Nanobody variants against a Zhouia STAS/SEC14 domain protein

The target is a STAS/SEC14 domain-containing protein from Zhouia, possibly a single domain of it.

Target sequence: MNEKYKYYYDPNTRILYRAHYGNISIEDIFESWNLAIKNNLIPKDVNGFILDYRDANLNVNLADHKKIIAYFDTREDQFGGKKFAVLVDTPKNTVVPFVIEHTPKHYILKTFTTEEAAIDWMLNNEYP

Starting nanobody, numbered sequentially: QVQLVESGGGSVQPGESLRLSCQASGRPVSDLTTAWYRQAPGKQRELVARITSLGNTNYGDSAWGRFTISRDNTRNTVYLQMTSLNVEDTAVYYCNGFYPRIRRNFEGRSYWGRGTQVTVSS

Here is the predicted structure of the unmutated complex.
């Protein structure tokens, strides 16, 4: 029973956490988020997302970063204006998220090496 | 396992001050994002103040400028200093602690105290 993804939603902060395990391809990214949307795993009032890749292998070509951006940009109802904190701690896993962080898009993404820094950033100006 | 125990509640008159304490056990408060929430009768629970594990603070709209959250790591305690209290501050105040164990242990954990009553009446 080797799960690639585990979700946890904290209703007090409205942060949706997703841990990643094993090899994660671009097809895995699209399929998993399609399922999350279909299965209503993303609360309408979600504040933001913490995506942890530290125990995974992010096997995505750098040239495909614009495809990932386009996937999320075209789903404004779920992702528009939302914060994504991405936990990465190896150069290989960091390259694509770091490029995405600095590319124009309709959501906000930032990379971190620790969950403490990610949570601190996510909660800064968290309440209206 | 984390336990949170609130203290310092009571009855005061408008304009007075109170300090609430949230004593943690089972884990250092420096590992937690700790918050005070309150719930008045018939109202939804609302954030009062939060301090992250890195020490940054946030305040709810009703607390801004009047309340201060702080943490004493040596006493394993988080405080809420409340000043200029008014009748609208009457509520049960709850301490919340959150420790996300994303790596290794997938799930984050949220802990609540039993609450402490604050009553402001003339």
């Amino acid at each position: 029973m080797n799960e690639k993804y585990k979700y946890y939603y904290d209703p007090n902060t409205r942060i949706l956490y997703r841990a990643h395990y094993g090899n994660i391809s671009i097809e895995d990214i699209f399929e998993s988020w399609n399922l999350a949307i279909k299965n209503n795993l993303i609360p309408k009032d979600v504040n933001g997302f913490i995506l942890d890749y530290r125990d995974a292998n992010l096997n995505v070509n750098l040239a495909d970063h614009k495809k990932i951006i386009a996937y999320f940009d075209t789903r404004e109802d779920q992702f528009g204006g939302k914060k994504f904190a991405v936990l990465v701690d190896t150069p290989k896993n960091t390259v694509v998220p770091f490029v995405i962080e600095h590319t124009p898009k309709h959501y906000i993404l930032k990379t971190f090496t620790t969950e403490e820094a990610a949570i601190d950033w996510m909660l800064n100006n968290e309440y209206p | 396992q984390v336990q949170l125990v609130e203290s310092g509640g009571g009855s005061v008159q408008p304009g007075e001050s109170l300090r609430l304490s949230c004593q943690a056990s089972g884990r250092p408060v420096s590992d937690l994002t700790t918050a005070w929430y309150r719930q008045a009768p018939g109202k939804q629970r609302e954030l009062v103040a939060r301090i992250t594990s890195l020490g940054n603070t946030n305040y709810g709209d009703s607390a801004w400028g009047r309340f201060t959250i702080s943490r004493d790591n040596t006493r394993n305690t988080v405080y809420l200093q409340m000043t200029s209290l008014n009748v609208e501050d009457t509520a049960v105040y709850y301490c919340n602690g959150f420790y996300p164990r994303i790596r290794r242990n997938f799930e984050g954990r949220s802990y609540w105290g039993r609450g402490t009553q604050v009553t402001v009446s003339s």

All structures are computed, and every statement about binding comes from a prediction of the interface rather than a measurement.

The first variant, T52→V + L54→F, ranks far worse than the starting baseline. In CDR2, T52 hydrogen-bonds to the target's helical D120, and L54 lies against E116 and D120. Valine lacks the hydroxyl for that bond and phenylalanine needs more room, but the variant cannot be placed reliably, so both explanations are inferences.

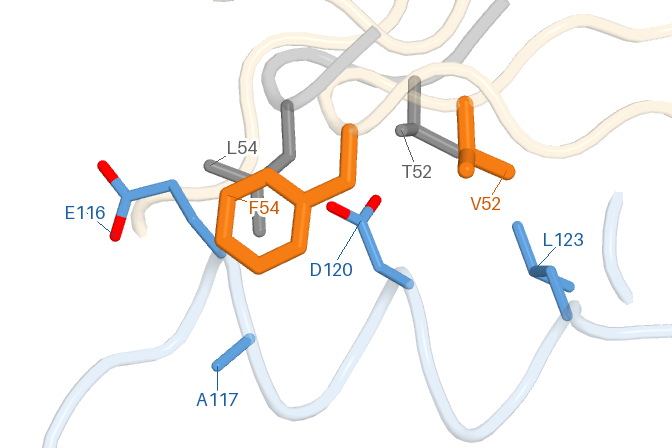
L54→F and T52→V near target E116, D120 and L123, with old side chains gray, new ones orange and target residues blue. These views use one predicted model apiece and draw its polar contacts as dashes; some don't hold up in repeat predictions, and the text doesn't count them.

T33→I + F106→Y + S110→L ranks worse. In the baseline, CDR1's T33 grazes target I119 and L123, while in CDR3, F106 rests on strand residues K6 and A19 and S110 hydrogen-bonds to the target's N12 loop. Leucine cannot keep that bond, though without a trustworthy model the cause stays open.

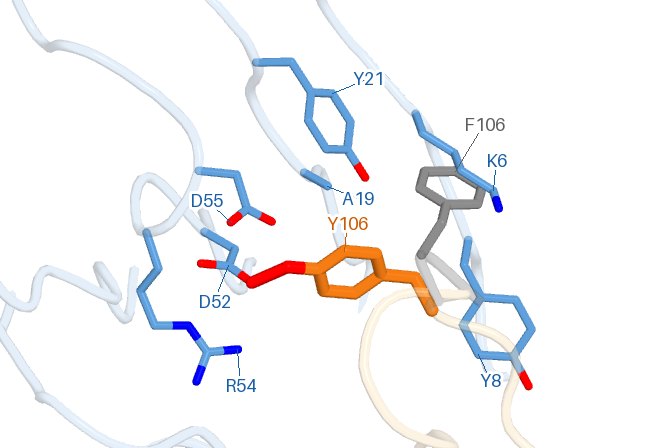
F106→Y near target K6, Y8 and A19.

N56→K + G108→R is predicted to diminish binding sharply. CDR2's N56 normally hydrogen-bonds to target D120, and CDR3's G108 skims target Y8. The new binding mode is uncertain. Lysine might seem suited to an aspartate, but its length may fit less well than asparagine's short amide.

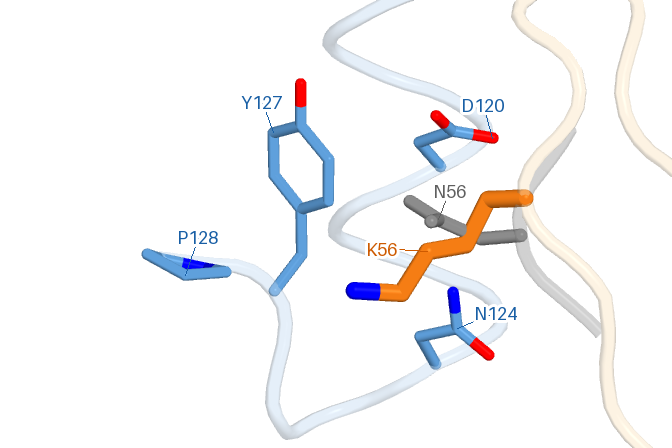
N56→K near target D120 and N124.

T33→L + R103→K ranks better and becomes the baseline. L33 now sits against target L123, a natural hydrophobic pairing, and CDR2's R50 gains a hydrogen bond to the backbone of target N12. In CDR3, R103 had salt bridges to target D55 and D89 and a hydrogen bond to the R54 backbone, yet lay close to R54's positive charge. K103 only brushes D55. Better packing or relieved repulsion could outweigh the lost bonds.

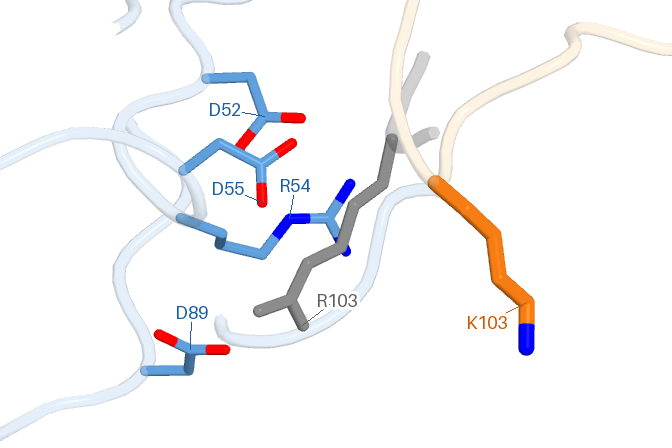
R103→K near target R54, D55 and D89.

With S53→E + N96→G + S110→N, the design ranks far worse and has no dependable placement. The old contacts are all faint: CDR2's S53 with target E116, and CDR3's N96 and S110 with target N12. Glutamate may repel E116, and glycine may loosen the base of CDR3.

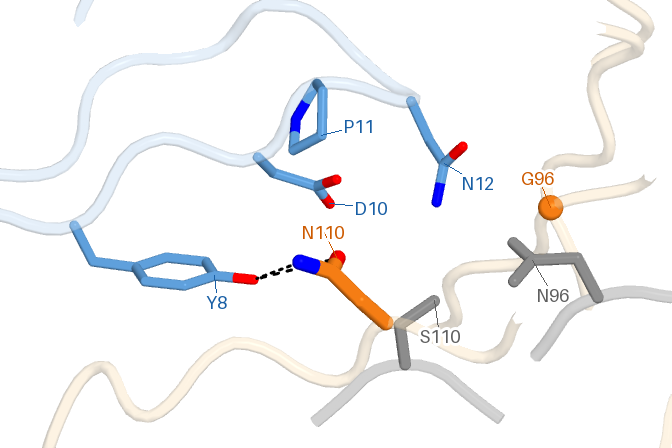
S110→N and N96→G near target D10 and N12.

F106→L + G108→I is predicted to boost binding, and both substitutions carry forward. F106 had covered target Y8, Y17 and A19, whereas L106 rests on K6. Position 108 loses its backbone hydrogen bond to target Y8 and makes no consistent contact. The gain may instead come from a shift in pose: binder F98 reaches target I119, P100 reaches E116, and R101 hydrogen-bonds to Y21, although binder L54 leaves E116 and I102 leaves E115.

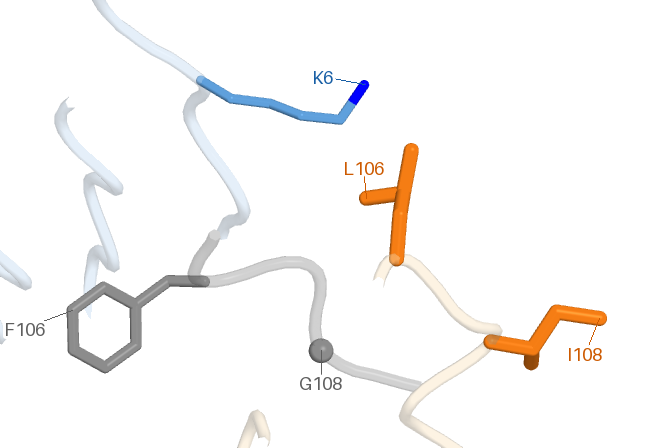
F106→L and G108→I with target K6, the old binder laid onto the new pose.

The CDR3 variant P100→S + R101→I + R109→L ranks far worse. S100 trades proline's packing against target E115 and E116 for a hydrogen bond to E115. I101 gives up salt bridges to target D52 and D55 and the bond to Y21, while L109 loses a salt bridge to E115 and contact with Y8. The pose moves, taking binder W112 off target N12. Removing positive charge from this acidic surface is a plausible cause.

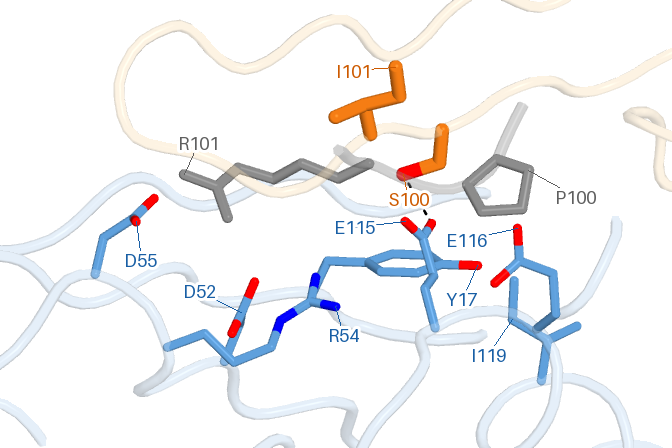
R101→I and P100→S near target D52, D55, E115 and E116.

S53→K + P100→Y + L106→F ranks better, giving a new baseline. K53 forms a salt bridge with target E116, which serine hardly reached. Y100 keeps the contacts with E115 and E116 and extends along the helix to I119. The restored F106 spreads from target K6 across Y7, Y8, Y17 and A19, and binder I102 settles against Y17 and D52. Complementary charge and broader aromatic packing probably offset several losses, including the contact of binder L33 with L123 and R101's bond to Y21. No single substitution can take the credit.

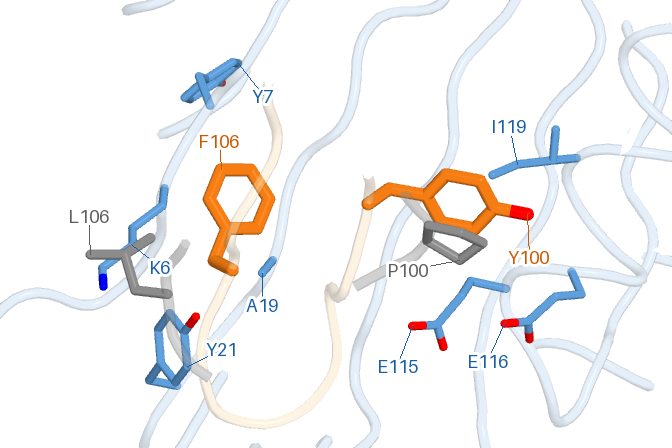
L106→F and P100→Y near target K6, A19, E116 and I119.

Predicted binding diminishes greatly with K53→T + N58→D + K103→R. T53 loses the salt bridge to target E116. In CDR2, D58 exchanges a hydrogen bond to the target's L123 backbone for one to N125. R103 adds a salt bridge to target D55 alongside that to D89, but brings like charge close to R54. The framework's Y37 also loses its bond to target N12. The extra ion pair apparently cannot cover these costs.

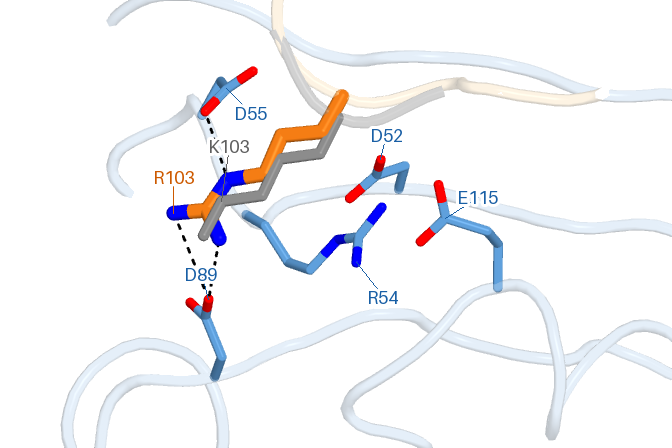
K103→R near target R54, D55 and D89.

N56→K + Y59→H + F106→I ranks far worse. K56 still touches target D120 but hydrogen-bonds to N124 instead, consistent with a side chain that overshoots. I106 retains only target K6 and A19, leaving the tyrosines that phenylalanine covered. Position 59, in CDR2, hardly meets the target in either form, so the other substitutions are likelier causes.

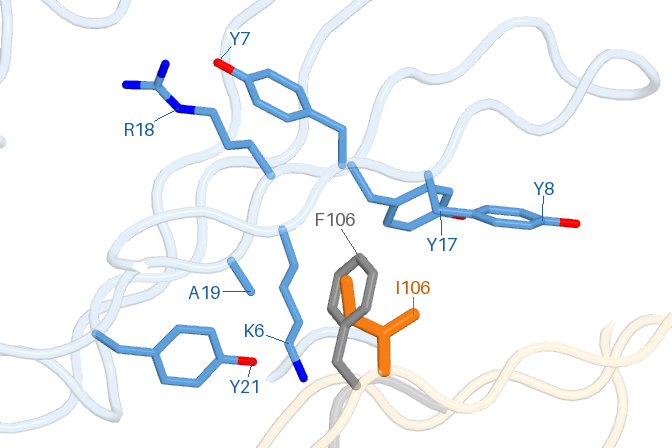
F106→I near target K6, Y8, Y17 and A19.

For R50→Y + R101→Y, the ranking is far worse, and the complex cannot be modelled with confidence. R50 had leaned on target L123, while R101 now only skims E115 in the baseline. These contacts explain little, though losing positive charge near an acidic helix may matter.

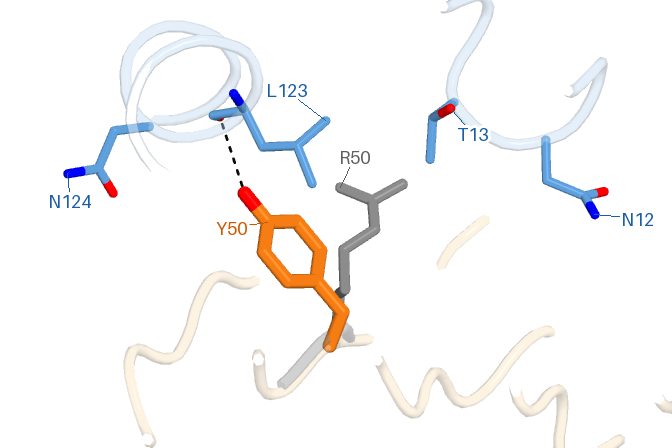
R50→Y near target N12 and L123.

L33→K + S110→I is predicted to diminish binding severely, again leaving the binding mode unresolved. L33 lightly touches target I119 and L123, a hydrophobic patch that probably suits a charge poorly. S110 lies at the edge of target Y8 and N12, where isoleucine may be too bulky.

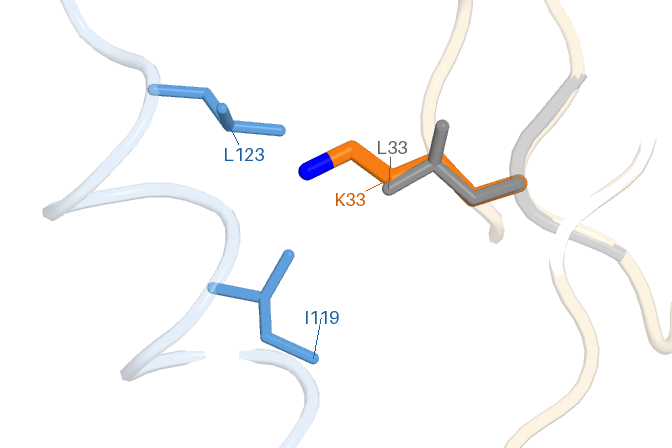
L33→K near target I119 and L123, the variant laid onto the earlier design's pose.

N58→D + K103→R + F106→L ranks worse. D58 loses the hydrogen bond to the target's L123 backbone. R103 bridges target D55 and D89 and bonds to the R54 backbone, again close to like charge. L106 keeps most of phenylalanine's contacts but misses target Y17. Binder N105 gains a bond to target K6, while Y37 loses its bond to N12 and Y100 leaves E116. The loss is milder than when D58 and R103 came with T53, which hints that K53 is useful.

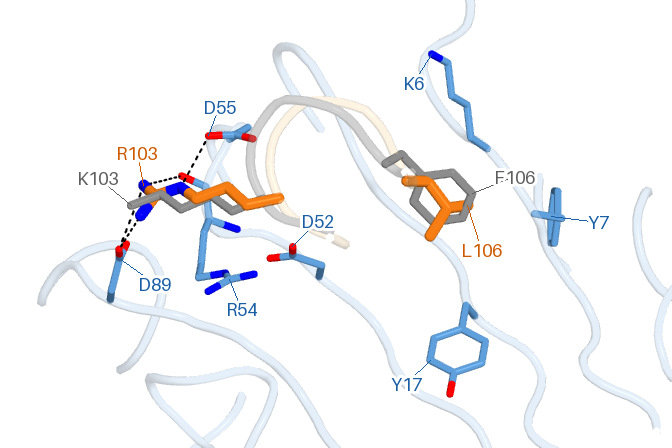
F106→L and K103→R near target Y17, R54, D55 and D89.

The combination L33→T + R50→K + I102→L ranks far worse. Position 33 stays marginal, and K50 keeps target L123 while adding a salt bridge to E126. L102 holds target Y17 and E115 but loses D52, and binder Y37 comes away from N12 altogether. That framework contact and isoleucine's fit may be worth more than the new salt bridge.

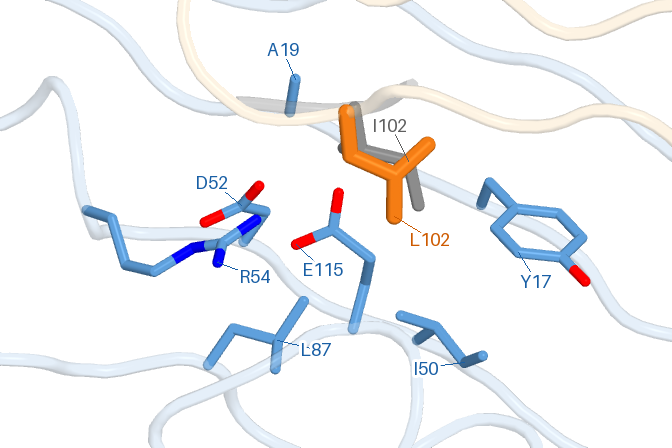
I102→L near target Y17, D52 and E115.

I102→S + F106→H is predicted to diminish binding substantially. Small, polar S102 gives up packing against target Y17, D52 and E115, along with the backbone bond to E115. H106 hydrogen-bonds to target Y21 and D52 but abandons K6, Y7, Y8 and Y17. Binder Y100 gains a bond to D52, while K53 loses its salt bridge to E116. The new polar contacts seem a poor exchange for hydrophobic coverage.

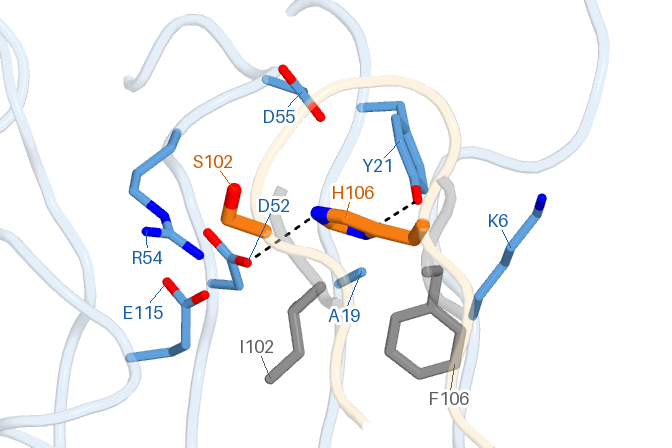
F106→H and I102→S near target K6, Y21, D52 and E115.

The best design carries T33→L + S53→K + P100→Y + R103→K + G108→I. It ranks far better than the start, with a confidently predicted interface.

Final sequence: QVQLVESGGGSVQPGESLRLSCQASGRPVSDLLTAWYRQAPGKQRELVARITKLGNTNYGDSAWGRFTISRDNTRNTVYLQMTSLNVEDTAVYYCNGFYYRIKRNFEIRSYWGRGTQVTVSS

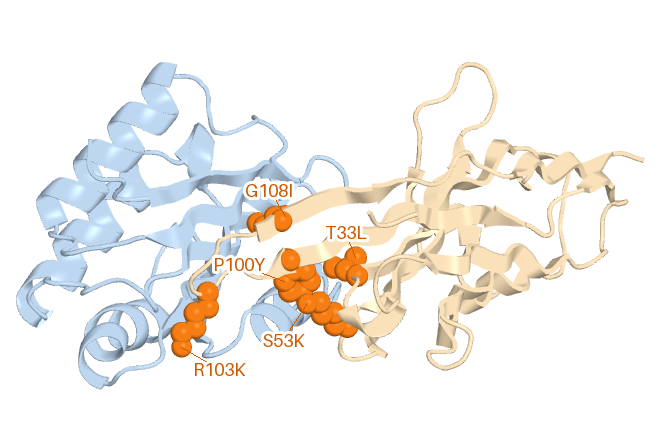
The whole final complex, with the target pale blue, the binder pale orange and side chains that differ from the start as orange spheres.

Although most substitutions were tested only in groups, the predictions favor hydrophobic CDR3 side chains over the target's strands: F98, I102, F106 and I108 all meet Y17, and F98, F106 and I108 also meet Y8. Phenylalanine gives the broadest coverage at 106, though leucine also appears in an improved variant. Along the target's acidic helix, they favor short hydrogen-bonding groups at binder 52 and 56 for D120, leucine at 54, lysine at 53 for E116, and tyrosine at 100 reaching I119. Binder R50 and N58 hold target L123, framework Y37 and W112 hold N12, and K103 pairs with D89 beside R54.

The predictions argue against acidic residues at binder 53 or 58, lysine at 33 or 56, polar replacements at 102 and 106, and stripping arginines from the binding loops. They also caution against chasing extra salt bridges at the expense of packing or Y37's hold on the target's N12 loop.